A nanobody against bacterial phosphoheptose isomerase

The starting design is a nanobody modelled against a patch of helices and loops on bacterial phosphoheptose isomerase. Residues are numbered sequentially along each chain, not by an antibody scheme.

Target: MPISTQEQAERYARDLFQRSLALKARMLEGAYMAQLASMGQVIANALAAGNKLLLCGNGGSAADAQHLAAELLVRLRSHINRPGLPAMSLAMDASAMTACGNDYSYAAYYGRMVQALGVAGDVLLGITTSGRSPNVLHALEQGRKQGLITMGLLGGDGGPALALCDHALVVPDKETGRVQEMHITAGHVLMELTEEFLLTQGYIEAEG

Starting binder: EVQLVESGGGLVQAGGSLRLSCVASGIILEGRFTAWYRQPPGNERDWVATIIGDRLAYADSVKGRFTVSRDNAKNTLYLQMNSLEPEDTATYYCWDLKDDIWGQGTLVTVSS

This is the structural model for those sequences.
Amino acid sequence: MPISTQEQAERYARDLFQRSLALKARMLEGAYMAQLASMGQVIANALAAGNKLLLCGNGGSAADAQHLAAELLVRLRSHINRPGLPAMSLAMDASAMTACGNDYSYAAYYGRMVQALGVAGDVLLGITTSGRSPNVLHALEQGRKQGLITMGLLGGDGGPALALCDHALVVPDKETGRVQEMHITAGHVLMELTEEFLLTQGYIEAEG
Amino acid sequence: EVQLVESGGGLVQAGGSLRLSCVASGIILEGRFTAWYRQPPGNERDWVATIIGDRLAYADSVKGRFTVSRDNAKNTLYLQMNSLEPEDTATYYCWDLKDDIWGQGTLVTVSS
Repeated sequence: MPISTQEQAERYARDLFQRSLALKARMLEGAYMAQLASMGQVIANALAAGNKLLLCGNGGSAADAQHLAAELLVRLRSHINRPGLPAMSLAMDASAMTACGNDYSYAAYYGRMVQALGVAGDVLLGITTSGRSPNVLHALEQGRKQGLITMGLLGGDGGPALALCDHALVVPDKETGRVQEMHITAGHVLMELTEEFLLTQGYIEAEG
Repeated sequence: EVQLVESGGGLVQAGGSLRLSCVASGIILEGRFTAWYRQPPGNERDWVATIIGDRLAYADSVKGRFTVSRDNAKNTLYLQMNSLEPEDTATYYCWDLKDDIWGQGTLVTVSS
């Protein structure tokens, strides 16, 4: 619908918020919360065992990967002071990205990073709204072969990525923007759950 | 040399069935992530179905109508397509993720 008045623009903005609210409400039903709780426990257990979290995605999902890694590396909640927890967004080295793209392919990049940096027992979180991103598929396949625990934040029908994930949250929507809103919401929930599990286990302590 | 060769395509009436085959040579399909994709005329290649080990996944557009399977003794991937619709008209490809190998494709035409 074309927008030519302030009122039309306001209605458009309201509609987007309403679709986001409806999607969140829908995801409170079914098994989504149980899946998040399980995924948070798995991440926490991996960190407590000395392993790390690797994250990857494209565009906004690469930004999500970077955002969520920082929540563990530095700080998540302002009332909790604790040591950094090992996490890494795989899209951080521009030299590696250009070299892999030039010498092999862009599709191979995340898989190569998992091969080089991943250790058995690490968690790999692939973030792809379609579940079809080739570089994320390569990363998940490499992770499975190498003994990493594979996770997905996905959307739509989950795509081929779903078959490669040990744990997945599949947002029931195909619109990239709405799916990404749910992915960052779920991501924050996962990071808070991870921190809470580690505090409860006594692996970390809140320092003053 | 690694090759994937699709066969079994053809012309079929709406509501009909076809079974596609993808024979692999130079690699062993058992344990590999393999998939069927399709390219409708004038459109991009799109995912149809995936198999890895005992795990299967399907695109929403084919769920309930298509079944992917693997015969390890024949090193062959299958796609059983039932209740075919004109929108299923496409060139169908098999794909191996690890080596990024595509077959040449087999054409399926569904007439109304």

The binder's Phe33 in CDR1 rests against the target's Pro160 and Leu164. In CDR2, Ile52 meets target Ala163, and Arg55 hydrogen-bonds to the backbone of target Ala163 and Cys165. In CDR3, Trp95 touches target Leu137, Leu97 lies across target Leu137, His138 and Glu141, and Lys98 sits near target Lys145. From the framework, Asp46 forms a salt bridge with target Arg132, Trp47 covers target Gly159 and Pro160, and Asp60 contacts target Asp157.

All structures and effects described here are model predictions, untested by experiment. Each variant is made from, and compared with, the best design so far, called the template.

The first variant combines p.Phe33Met and p.Lys98Asp, and predicted binding deteriorates. The pose shifts, and Met33 lies against target His138 and Glu141, away from the Pro160 and Leu164 that the ring covered. Asp98 trades a like-charge neighbour, target Lys145, for another, Glu141. The binder's Asp46 also switches from target Arg132 to Lys174. Either replacement could drive this rearrangement.

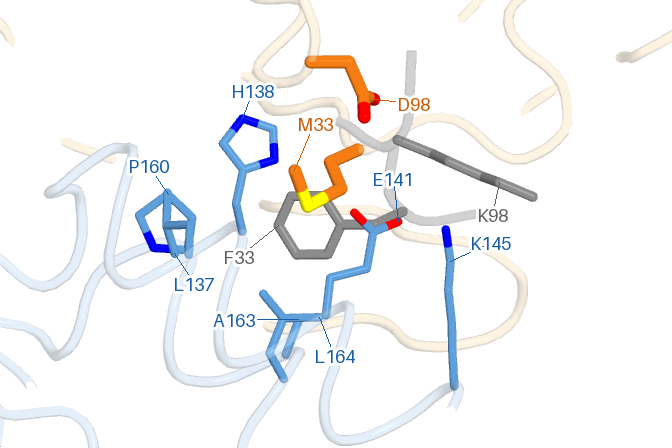
Replacements p.Phe33Met and p.Lys98Asp near target Glu141, Lys145, Pro160 and Leu164, with old side chains gray, new ones orange and target residues blue. Here and below, any dashes link polar atoms that lie close in one sampled model; the text follows the consensus of the predictions, so the two can differ.

With p.Thr50Ile and p.Arg55Leu, the modelled hold on the target loosens. Position 50 only grazes target Pro160 and Ala163 with either side chain. Leu55 touches target Ala163 but cannot make arginine's side-chain hydrogen bonds. Their loss is a plausible cause, although the binder's Asp60 also loses its contact with target Asp157.

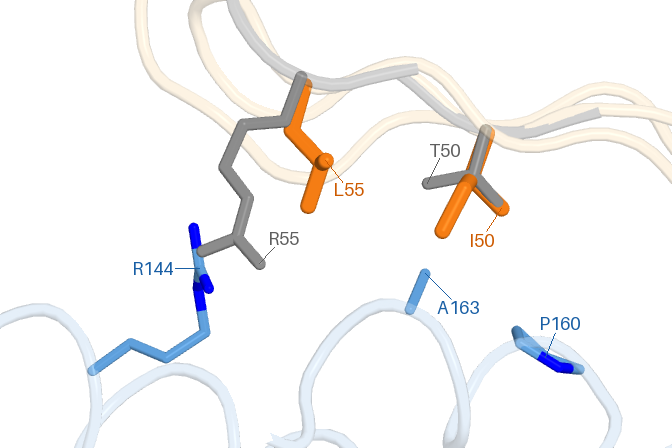
Replacements p.Arg55Leu and p.Thr50Ile with target Arg144, Pro160 and Ala163, the old binder superimposed on the new pose.

For the variant carrying p.Phe33Asp and p.Arg55Ser, predicted affinity falls sharply. No reliable bound arrangement emerges, so the new contacts are unknown. Aspartate puts a charge where a ring met nonpolar target residues, and serine is probably too short to reach the backbone that Arg55 bound. Their effects cannot be separated.

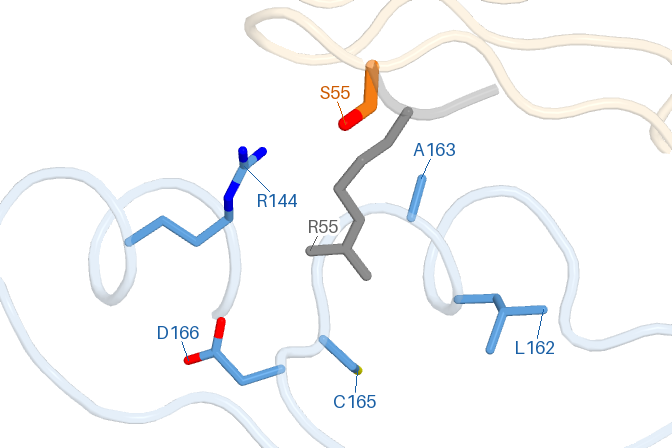
Replacement p.Arg55Ser with target Arg144, Ala163, Cys165 and Asp166.

Once p.Ile52Ser and p.Leu97Ser are introduced, the binder is predicted to be about as tight as before. Ser52 still touches target Ala163, while Ser97 exchanges leucine's broad packing for a hydrogen bond to target Glu141. That bond may offset some losses, which include the salt bridge to target Arg132. The template stays.

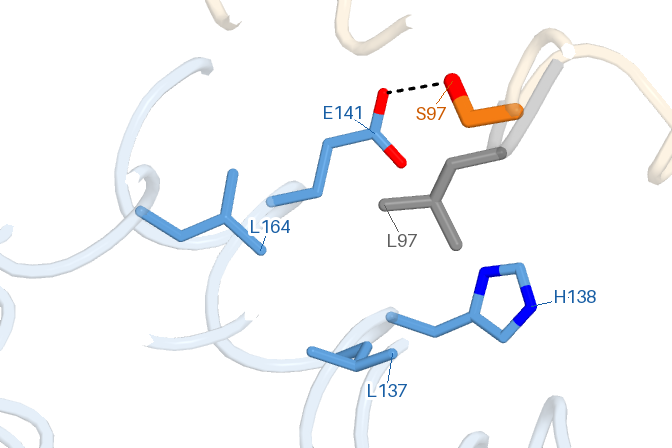
Replacement p.Leu97Ser with target Leu137, His138, Glu141 and Leu164.

The replacements p.Ala57Trp and p.Ala59Val severely compromise predicted affinity, and the binder cannot be placed with confidence. In the template, Ala57 skims target Gly159 and Ala163, and Ala59 skims target Arg132 and Asp157. A lightly touching alanine need not have space beside it, and one or both larger side chains may crowd these loops.

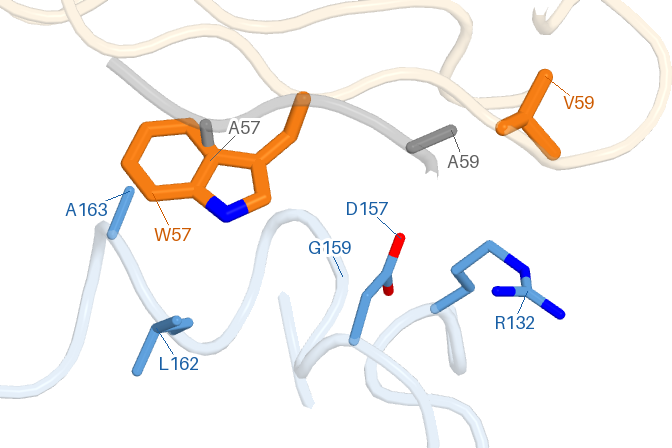
Replacements p.Ala57Trp and p.Ala59Val with target Arg132, Asp157, Gly159 and Ala163.

With p.Ala57Ser alone, predicted binding persists essentially unchanged. Serine brushes target Gly159 and Ala163 just as alanine does. The added hydroxyl seems to fit without finding a partner, and the starting design remains the template.

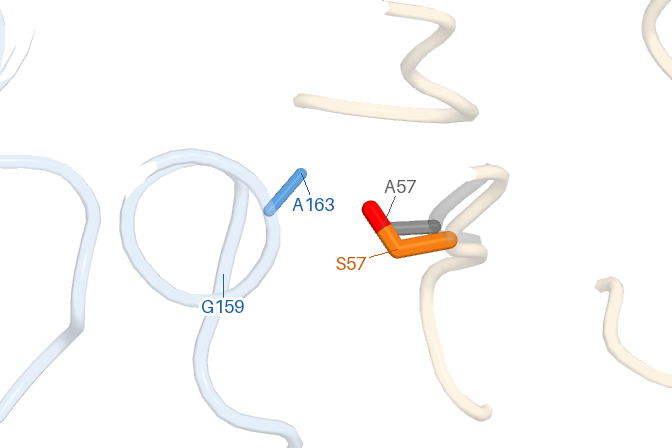
Replacement p.Ala57Ser with target Gly159 and Ala163.

With p.Gly53Asp, the modelled hold tightens. Gly53 in CDR2 has no consistent contact with the target, whereas Asp53 forms a salt bridge with target Arg144. The gain probably comes from complementing that positive charge without giving up an existing contact. This variant becomes the template.

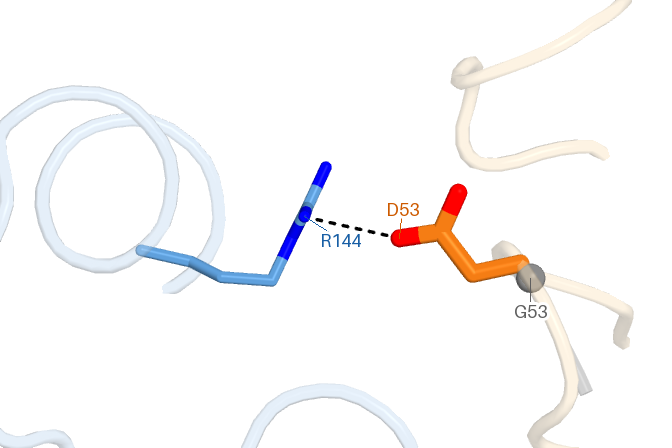
Replacement p.Gly53Asp with target Arg144.

For variant p.Leu97Val, predicted affinity drops far below the template's. Leucine spans target Leu137, His138 and Glu141, but valine yields no dependable model of the complex. Shorter reach alone is a poor explanation, since the earlier variant containing Ser97 held up. The contacts leave the size of this loss unexplained.

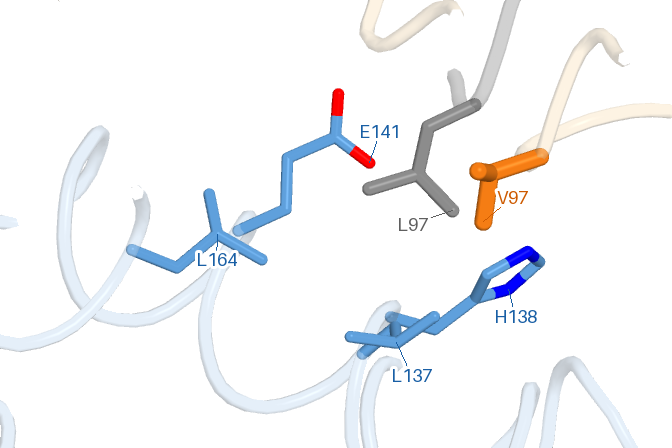
Replacement p.Leu97Val with target Leu137, His138, Glu141 and Leu164.

Once p.Phe33Tyr and p.Lys98Glu are introduced, the design becomes a tighter binder in the model. Tyr33 keeps the ring against target Pro160 and Leu164 and adds a hydrogen bond to the Pro160 backbone. Glu98 turns the repulsion from target Lys145 into a salt bridge, though it lies near target Glu141. Its extra length may give it a reach that Asp98 lacked. Both replacements look helpful, but neither is isolated, and they enter the template together.

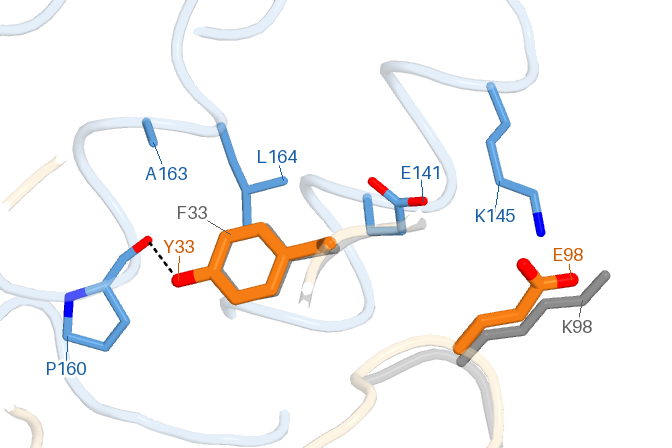
Replacements p.Phe33Tyr and p.Lys98Glu with target Glu141, Lys145, Pro160 and Leu164.

The replacements p.Tyr58Gly and p.Leu97Lys greatly compromise predicted affinity. Gly58 gives up tyrosine's slight contact with target Asp157 and may make CDR2 more flexible. Lys97 touches target Glu141 without forming a salt bridge, and leucine's contacts with target His138 and Leu164 disappear. The bridges to target Arg132 and Lys145 also break, so the disturbance extends beyond either site.

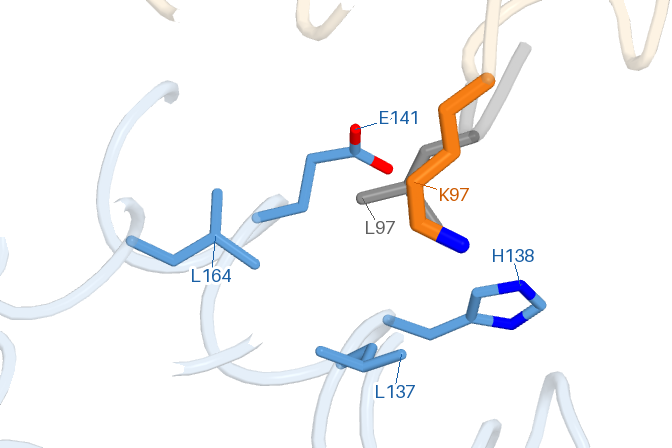
Replacement p.Leu97Lys with target Leu137, His138, Glu141 and Leu164.

With p.Ile52Leu and p.Ala57Ser, predicted binding improves. Ile52 in this template touches target Arg144 and Ala163, whereas Leu52 rests against Arg144 only. Position 57 still just brushes target Ala163. Because serine was neutral on an earlier template, leucine is the likelier contributor, perhaps fitting better along the arginine's hydrocarbon stem. The contacts do not really account for the gain, especially as the binder's Asp53 loses its bridge to Arg144. Both replacements are carried forward.

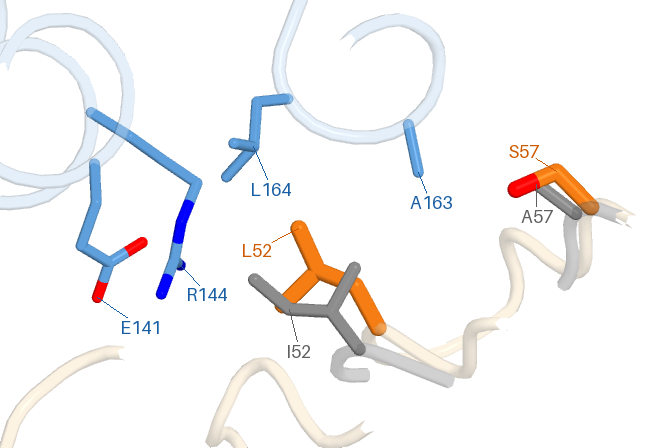
Replacements p.Ile52Leu and p.Ala57Ser with target Glu141, Arg144, Ala163 and Leu164.

With p.Asp100Trp, the modelled hold loosens. Asp100 in CDR3 touches target His138, and tryptophan extends that contact to target Pro134. However, the binder's Trp95 loses target Leu137 and its Leu97 loses target His138. The large ring seems to win its contact by displacing its neighbours.

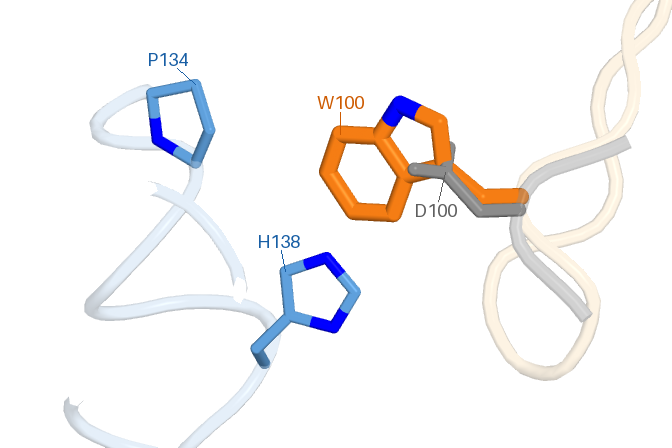
Replacement p.Asp100Trp with target Pro134 and His138.

For variant p.Leu52Asp, predicted affinity is greatly decreased. Aspartate replaces leucine's packing against target Arg144 with a salt bridge to the same residue. Since an earlier variant tolerated uncharged Ser52, the charge itself may be the problem: it could be costly to strip of water here, and it sits next to the binder's Asp53. A salt bridge does not guarantee a net gain.

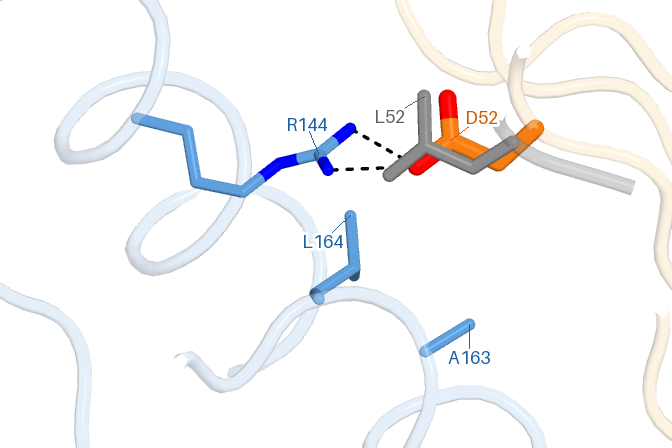
Replacement p.Leu52Asp with target Arg144, Ala163 and Leu164.

Once p.Gly31Ala and p.Leu97Ile are introduced, the binder is predicted to be neither appreciably tighter nor weaker. Ala31 in CDR1 loses glycine's marginal contact with target Arg144. Ile97 keeps target Leu137, His138 and Glu141 but not Leu164, apparently preserving enough of the packing. The template is unchanged.

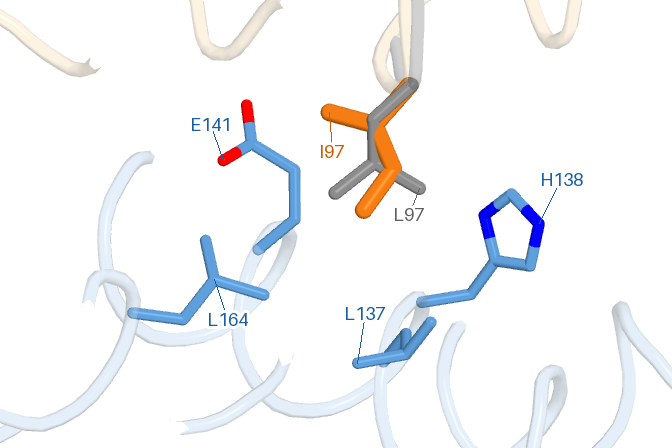
Replacement p.Leu97Ile with target Leu137, His138, Glu141 and Leu164.

The p.Arg55Lys replacement largely spares predicted affinity. Lysine still lies against target Ala163 and hydrogen-bonds to its backbone. It lacks the bond to target Cys165 and the salt bridge to target Asp166 that arginine makes in this template, which suggests that these are dispensable. With no gain, Arg55 stays.

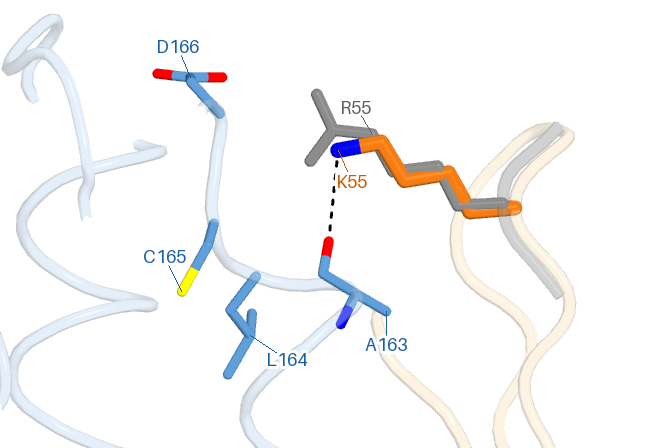
Replacement p.Arg55Lys with target Ala163, Cys165 and Asp166.

With p.Gly31Lys and p.Leu97Ile, predicted binding remains about the same. Lys31, like glycine, only grazes target Arg144, which may be why the like charge costs little. Ile97 retains target Leu137 and Glu141 while losing His138 and Leu164. Neither replacement is kept.

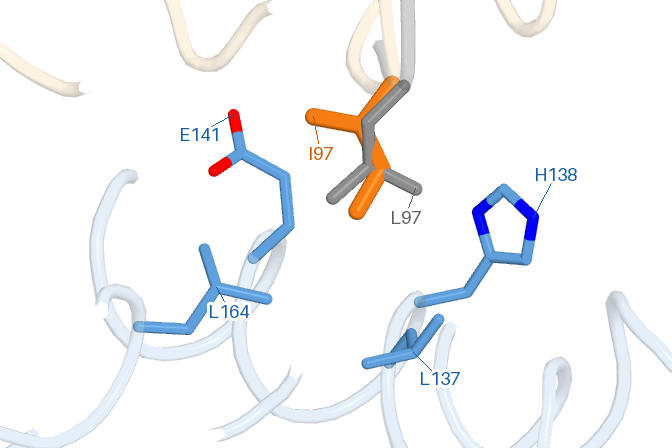
Replacement p.Leu97Ile with target Leu137, His138, Glu141 and Leu164.

The best design overall carries p.Phe33Tyr, p.Ile52Leu, p.Gly53Asp, p.Ala57Ser and p.Lys98Glu. Its interface is modelled with confidence, and it is predicted to bind far better than the starting design.

Final binder: EVQLVESGGGLVQAGGSLRLSCVASGIILEGRYTAWYRQPPGNERDWVATILDDRLSYADSVKGRFTVSRDNAKNTLYLQMNSLEPEDTATYYCWDLEDDIWGQGTLVTVSS

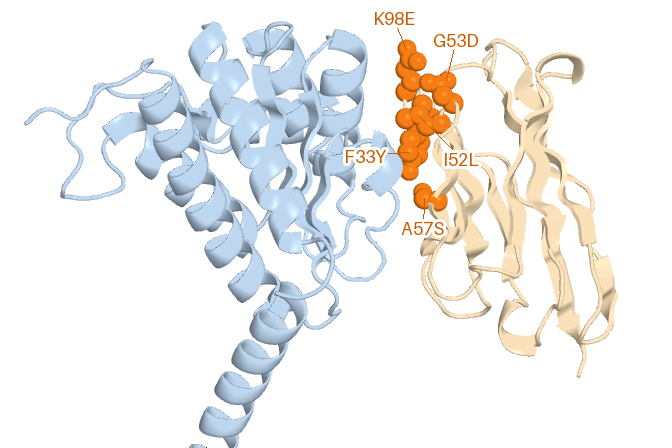
The whole final complex, with the target pale blue, the binder pale orange and side chains that differ from the start as orange spheres.

For this target, the predictions favor nonpolar packing bordered by well-placed polar groups. At binder position 33 they favor an aromatic ring over target Pro160 and Leu164, with tyrosine adding a backbone hydrogen bond. They favor leucine at 52 against target Arg144, a long, positive hydrogen-bond donor at 55 for the Ala163 backbone, and glutamate at 98 facing target Lys145. Aspartate at 53 helps when introduced, although its salt bridge does not persist. Leucine or isoleucine suits position 97 on the helix bearing target Leu137 and Glu141. The binder's Asp46, Trp47, Asp60 and Trp95 complete the interface but are never varied.

The predictions disfavor aspartate at binder position 52, valine at 97 and tryptophan at 100. Less certainly, because the evidence comes from paired replacements, they argue against removing the ring at 33, losing the long donor at 55, adding bulk at 57 and 59, and combining glycine at 58 with lysine at 97.